The target is a helix-turn-helix domain-containing protein from Flavobacteriales, possibly represented here by a single domain. Its site combines helical surface with loops, including a stretch near the N-terminus.

Target sequence: MPKKIQIVINEDLDFLEKLLAKTSGSLKKDRVKTLILIKKGKYVYYSDIAKKLGRTEKTVRVWVQDYLKKGISEMLCVRSGGNNTNTI

The starting antibody Fv, numbered sequentially along each chain: VH: QVQLLQSGAELVRPGASVTLSCKASGYTFSDYRMHWVKQTPVRGLDWIGAFFLLQGQRASNQKVKGRAILTADKSSSTAYMELRSLTSEDSAVYYCTRSSPDASFDVWGTGTTVTVSS VL: DVLMTQTPLSLPVSLGGQASISCRSSQSLVEFDGENDLEWYLQKPGQSPKLLIYKASNRASGVPDRFSGSGSGTDFTLKISRVETEDLGVYYCFQDLYKQLTFGGGTKLEIK

Predicted complex (target, then binder):
Amino acid sequence: MPKKIQIVINEDLDFLEKLLAKTSGSLKKDRVKTLILIKKGKYVYYSDIAKKLGRTEKTVRVWVQDYLKKGISEMLCVRSGGNNTNTI
Amino acid sequence: QVQLLQSGAELVRPGASVTLSCKASGYTFSDYRMHWVKQTPVRGLDWIGAFFLLQGQRASNQKVKGRAILTADKSSSTAYMELRSLTSEDSAVYYCTRSSPDASFDVWGTGTTVTVSS
Amino acid sequence: DVLMTQTPLSLPVSLGGQASISCRSSQSLVEFDGENDLEWYLQKPGQSPKLLIYKASNRASGVPDRFSGSGSGTDFTLKISRVETEDLGVYYCFQDLYKQLTFGGGTKLEIK
Repeated sequence: MPKKIQIVINEDLDFLEKLLAKTSGSLKKDRVKTLILIKKGKYVYYSDIAKKLGRTEKTVRVWVQDYLKKGISEMLCVRSGGNNTNTI
Repeated sequence: QVQLLQSGAELVRPGASVTLSCKASGYTFSDYRMHWVKQTPVRGLDWIGAFFLLQGQRASNQKVKGRAILTADKSSSTAYMELRSLTSEDSAVYYCTRSSPDASFDVWGTGTTVTVSS
Repeated sequence: DVLMTQTPLSLPVSLGGQASISCRSSQSLVEFDGENDLEWYLQKPGQSPKLLIYKASNRASGVPDRFSGSGSGTDFTLKISRVETEDLGVYYCFQDLYKQLTFGGGTKLEIK
């Protein structure tokens, strides 16, 4: 059974879209896009998000768990100097 | 068979409130999002808002500014929309419609006519 | 808000003829995967609206192939070949890419 999206994104859509615009690196961008797609609420399944981003469902679910556990700053591993490291 | 059956016509006074209902059958009610759409001859279809049953979250058209209160009762598979502080501009047909998993309005309710008259 | 402009407002057509309805959005409807989040709905007289086309060009289940959607970005078209009496009604375009979901103003298809 595909996993249904039941979580709530706390940040406003406007904030997330501005964050996307200033985020560099395809992995970090895709993490922010994941939050945007969930915030919009139009898709029921994580697999739909994964398809939109060209990622696996497992990857998308891991990013969401990072968000829920660590918050948005830690999920993106924001650093001075703009290092785009994938920490998963 | 998937159906959305809406409550009957309402005749109400300006300034009053009305609650419209939308009874779902033939599918797992909580798995889908419910939207409400207003229809007038002049403006056509206008989206009012949505209730995301899995998340318990709401989205709404900024033009209604909190006058539309969306709720749902899972035990009766019924969605509700309360419209407050009615004016003649609220006279319309109101539809509930569910959003499919891929975000299309695939099933529409029968519609409820609301007439606001003094 | 994204404005959805439909033309024409009223479209008289002969039975068996062809109809073409335009929908223009004030902003691009292209999602992250390059698909267009544009839908078409038909409301026949006395009935609720029904989905015809999703993602700009895909026919919903049960929709005859004489209905076709096309376009991208901000400009979209619905074409109806060999118009039948059951096609009469009001056609609406719709976007759900942005926070405020919006319909076009509608196009009434009627027989000459």

All structures and binding outcomes described here come from computation, not experiment.

Introduced together into the starting design, heavy-chain aspartate 31 to glutamate and light-chain glutamate 31 to glutamine are predicted to impair binding severely. The original residues form salt bridges with target Lys4 and Lys42, respectively. The mutant has no reliable pose, and neither change can be singled out.

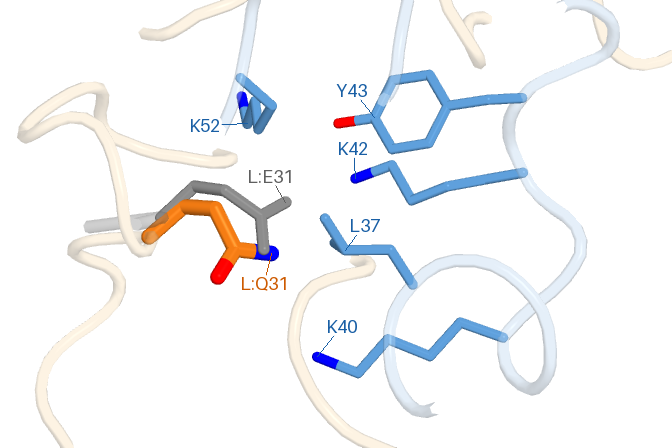
Light-chain glutamate 31 to glutamine near target Lys40, Lys42 and Lys52, with the old side chain gray, the new one orange and target residues blue. Dashes in these pictures mark polar contacts in a single prediction; the text counts only contacts that most of the models share.

Introduce heavy-chain aspartate 31 to tryptophan with light-chain phenylalanine 32 to leucine, and the result is a steep decline in predicted binding. Tryptophan cannot keep the salt bridge to target Lys4, and leucine may underfill the patch that Phe32 covers at target Leu20, Lys33, Leu37 and Leu53. No dependable pose emerges to test either explanation.

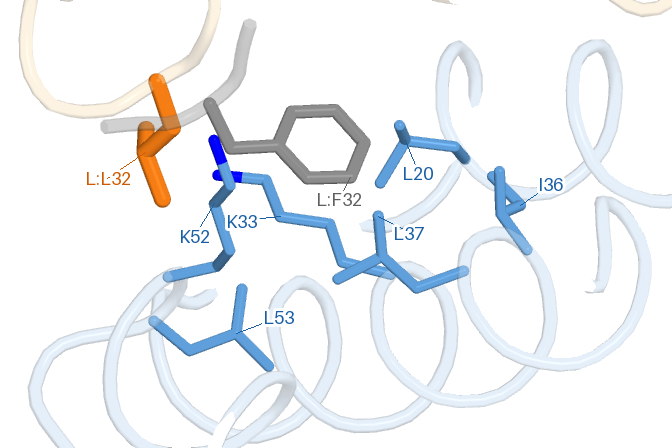
Light-chain phenylalanine 32 to leucine, overlaid on the earlier pose beside target Leu20, Leu37 and Leu53.

The heavy-chain leucine 54 to glycine mutant underperforms the starting design in modelled binding. Leu54 rests against target Lys4. Glycine removes that side chain and may loosen the loop, although the mutant's placement is uncertain.

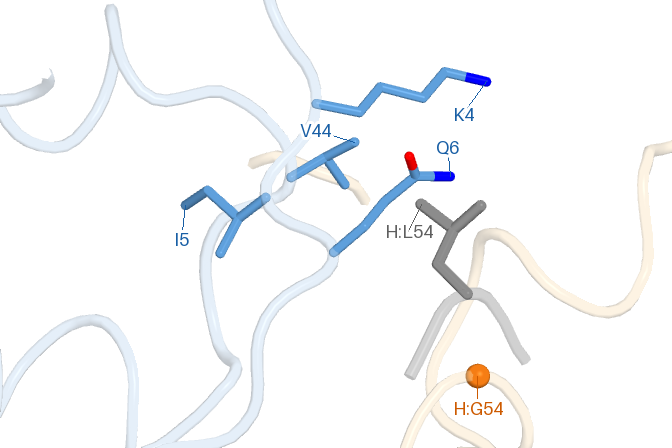
Heavy-chain leucine 54 to glycine near target Lys4 and Gln6.

Light-chain phenylalanine 32 to alanine, paired with light-chain aspartate 96 to serine, appears to hurt predicted binding badly. The pair removes both the ring on the target's leucine patch and a carboxylate that bridges to target Lys42. Either loss could matter, and no credible pose is found.

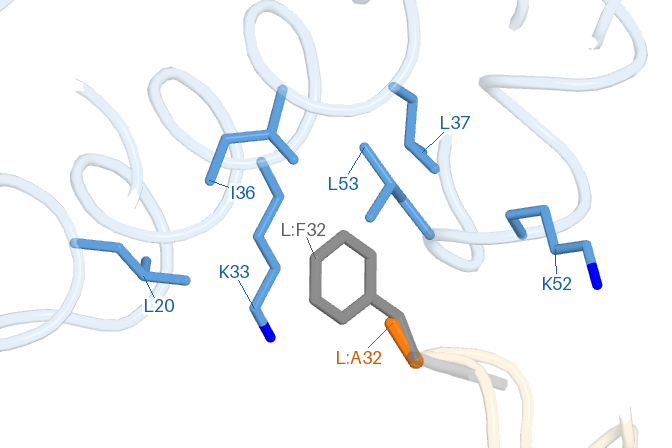
Light-chain phenylalanine 32 to alanine, superposed on the earlier pose beside target Leu20, Leu37 and Leu53.

Swapped into the starting design, heavy-chain glutamine 55 to leucine and proline 101 to tyrosine sharply weaken computed binding. Gln55 hydrogen-bonds to the backbone of target Ile5, which a leucine side chain cannot do, and Pro101 lies against target Val44 and Tyr45. The mutant's pose is too uncertain to show how tyrosine fits.

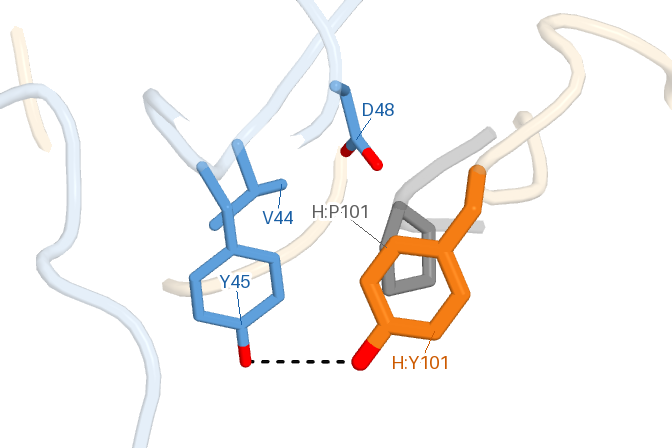
Heavy-chain proline 101 to tyrosine near target Val44, Tyr45 and Asp48.

Make light-chain glutamate 31 to methionine and leucine 97 to lysine, and predicted binding improves. Met31 gives up glutamate's salt bridge to target Lys42 and lies against Lys40, whose long aliphatic stem suits a nonpolar neighbor. Lys97 replaces a backbone hydrogen bond to target Lys40 with a salt bridge to Glu17. Heavy-chain contacts also shift, so the gain may partly reflect repositioning. This mutant becomes the current lead.

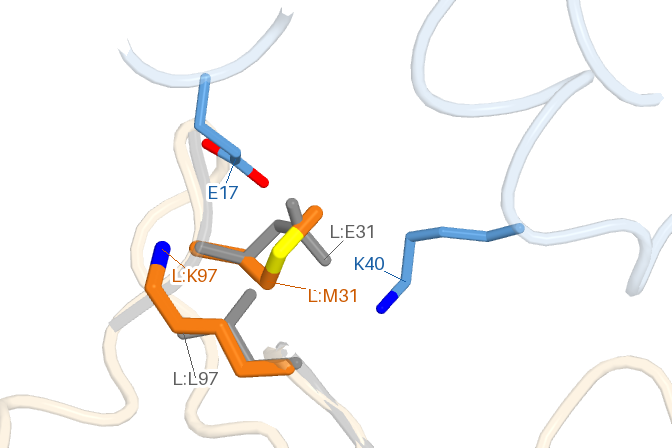
Light-chain glutamate 31 to methionine and leucine 97 to lysine near target Glu17 and Lys40, with the old binder overlaid on the new pose.

The mutant carrying heavy-chain glutamine 55 to arginine and proline 101 to methionine roughly parallels the current lead in predicted binding. Gln55 here touches target Val8, whereas Arg55 hydrogen-bonds to the backbone of Ile5, Ile38 and Tyr43. Met101 keeps proline's contact with target Tyr43 and adds Asp48. The contacts do not explain the absence of a gain, and the pair is set aside.

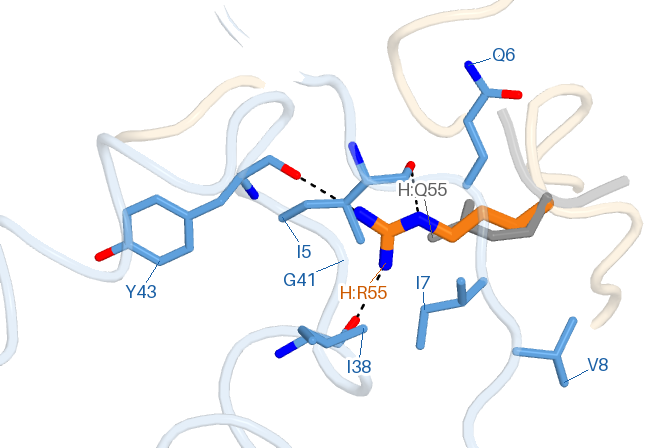
Heavy-chain glutamine 55 to arginine among target Ile5, Ile38 and Tyr43.

Light-chain asparagine 36 to serine, together with lysine 99 to aspartate, seems to help modelled binding. Neither residue at position 36 contacts the target consistently. Position 99 loses a salt bridge to target Asp12 and now places a like charge beside it, but gains packing and a backbone hydrogen bond at Leu13. That bond may outweigh the repulsion, though the changes are not tested separately. Both enter the current lead.

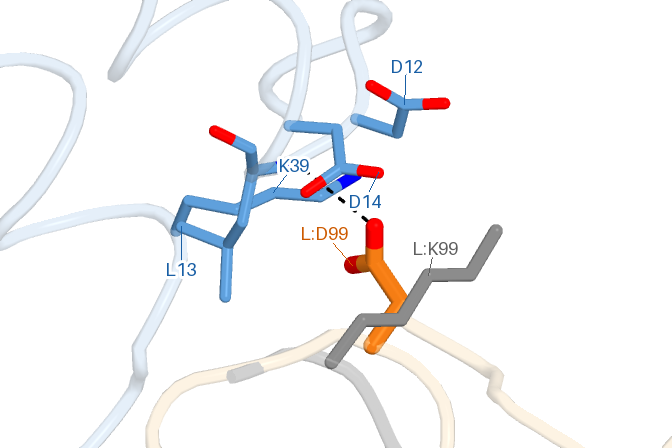
Light-chain lysine 99 to aspartate near target Asp12, Leu13 and Asp14.

Placed in the current lead, light-chain tyrosine 98 to valine leaves predicted binding essentially unaltered. Tyrosine only grazes target Leu13 and Asp14, and valine grazes Leu13, suggesting a peripheral position. Tyr98 stays.

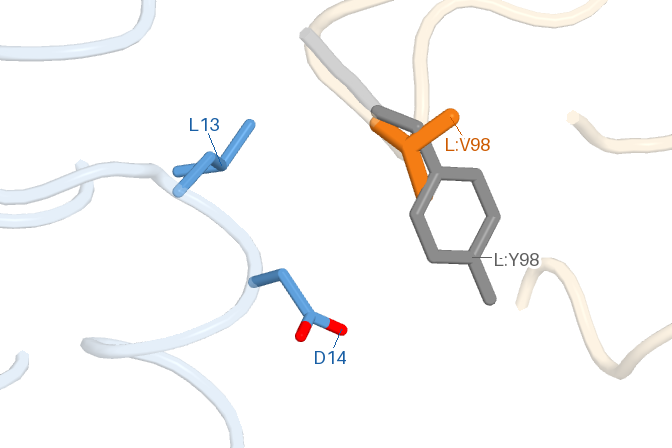
Light-chain tyrosine 98 to valine beside target Leu13 and Asp14.

With heavy-chain leucine 54 to alanine comes a decline in computed binding. Leucine lies across target Lys4 and Gln6, while alanine scarcely reaches Gln6. Taken with the glycine mutant, this suggests that the position needs side-chain bulk, and Leu54 is retained.

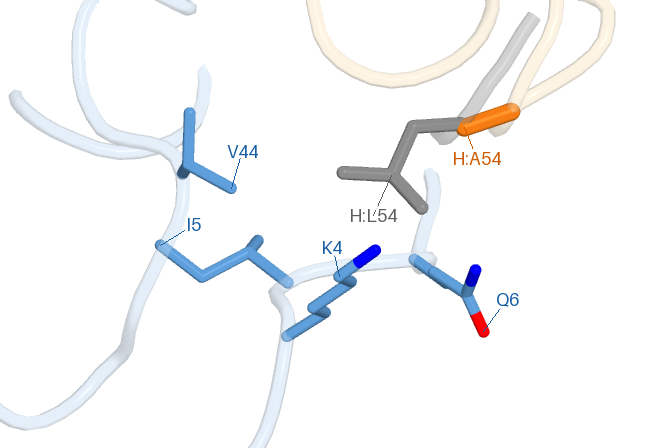
Heavy-chain leucine 54 to alanine near target Lys4 and Gln6.

The heavy-chain glutamine 55 to arginine and proline 101 to methionine mutant, rebuilt with light-chain Ser36 and Asp99 present, outperforms the current lead in predicted binding. In that lead, Gln55 simply rests on target Ile5 and Pro101 only brushes Lys42. Arg55 again bonds to the backbone of target Ile5, Ile38 and Tyr43, as suits a long hydrogen-bond donor, and Met101 restores packing against Tyr43. The pair's value apparently depends on its background, and both changes are kept.

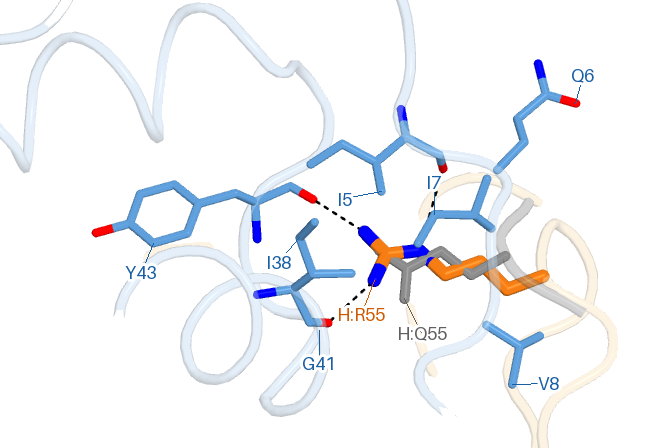
Heavy-chain glutamine 55 to arginine with target Ile5, Gln6, Ile38 and Tyr43.

Light-chain aspartate 33 to glutamate, combined with aspartate 99 to glycine, looks harmful to predicted binding. Despite keeping its charge, Glu33 loses the salt bridge to target Lys52, which light-chain Glu35 takes up. Gly99 relieves the repulsion near target Asp12 and Asp14 but forfeits hydrogen bonds to the backbone of Leu13 and Asp14. Either loss may contribute, and both aspartates remain.

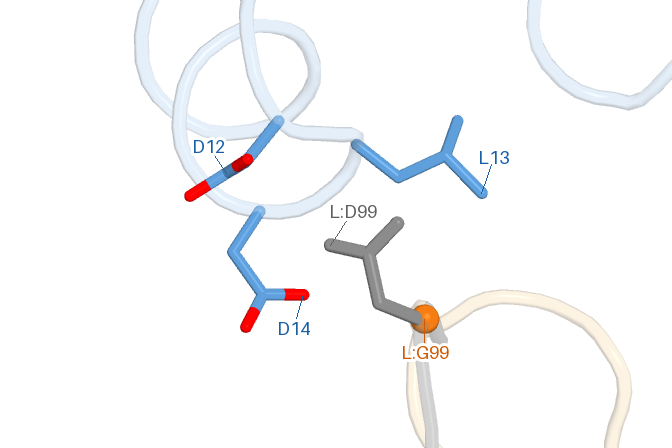
Light-chain aspartate 99 to glycine near target Asp12, Leu13 and Asp14.

Swapped into the current lead, heavy-chain glutamine 57 to aspartate boosts modelled binding. Glutamine makes only glancing contact with target Lys39, whereas aspartate settles against Val8. No salt bridge appears, so the shorter side chain may simply fit better. The change is carried forward.

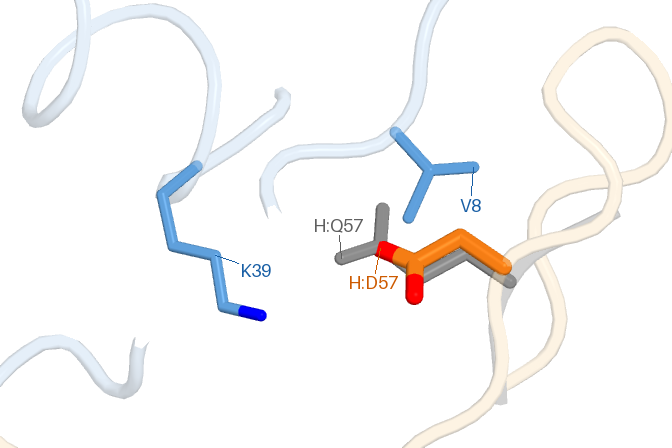
Heavy-chain glutamine 57 to aspartate near target Val8 and Lys39.

Introduce heavy-chain aspartate 57 to glutamate with light-chain lysine 97 to leucine, and predicted binding falls. Glu57 leaves target Val8 for a salt bridge with Lys39, and light-chain Asp96 gains one with Lys40. Leu97 touches target Glu17 but cannot pair with its charge. The new salt bridges apparently fail to compensate, and the current lead stands.

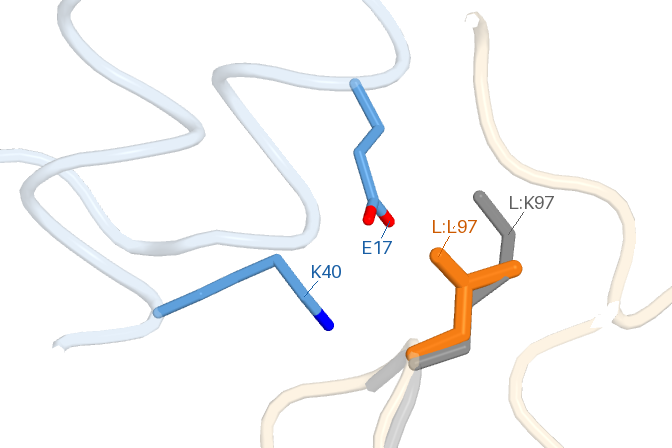
Light-chain lysine 97 to leucine near target Glu17 and Lys40.

The mutant with heavy-chain arginine 55 to glutamine and light-chain methionine 31 to glutamate falls far short of the current lead in computed binding. Gln55 keeps the backbone bond to target Ile5 but loses those to Ile38 and Tyr43. Glu31 trades packing on target Lys40 for a salt bridge with it. Heavy-chain contacts with target Val8 and Val44 also disappear, suggesting a wider rearrangement, and neither change is kept.

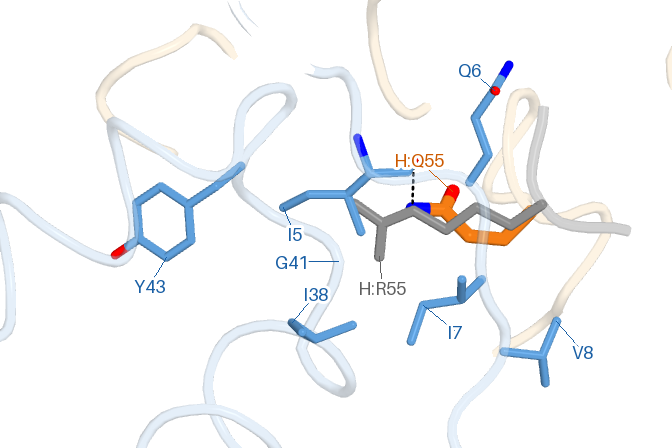
Heavy-chain arginine 55 to glutamine among target Ile5, Ile38 and Tyr43.

The best design overall carries heavy-chain Arg55, Asp57 and Met101 with light-chain Met31, Ser36, Lys97 and Asp99. It is predicted to bind far better than the starting design, with a confidently modelled interface.

Final sequence: VH: QVQLLQSGAELVRPGASVTLSCKASGYTFSDYRMHWVKQTPVRGLDWIGAFFLLRGDRASNQKVKGRAILTADKSSSTAYMELRSLTSEDSAVYYCTRSSMDASFDVWGTGTTVTVSS VL: DVLMTQTPLSLPVSLGGQASISCRSSQSLVMFDGESDLEWYLQKPGQSPKLLIYKASNRASGVPDRFSGSGSGTDFTLKISRVETEDLGVYYCFQDKYDQLTFGGGTKLEIK

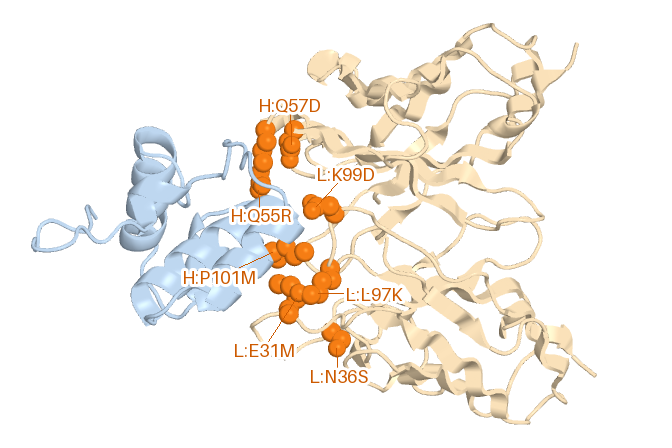
The final complex, with the target pale blue, the binder pale orange and side chains that differ from the start as orange spheres.

Against this target, the predictions favor a heavy chain with a bulky nonpolar residue at 54 over target Lys4 and Gln6, arginine at 55 to reach exposed backbone, a short aspartate at 57 beside Val8, and methionine at 101 against Tyr43. In the light chain, they favor aromatic Phe32 on the target's leucine patch, nonpolar Met31 along Lys40, basic Lys97 opposite Glu17, and Asp99 at the backbone of Leu13 and Asp14. Heavy-chain Asp31 and light-chain Asp33 and Asp96 pair with target Lys4, Lys52 and Lys42, respectively. Apart from heavy-chain positions 54 and 57, these preferences rest on combined changes. The predictions argue against shrinking heavy-chain Leu54 or light-chain Phe32, against assuming that glutamate can stand in for aspartate, and against pursuing salt bridges at the expense of packing and backbone hydrogen bonds.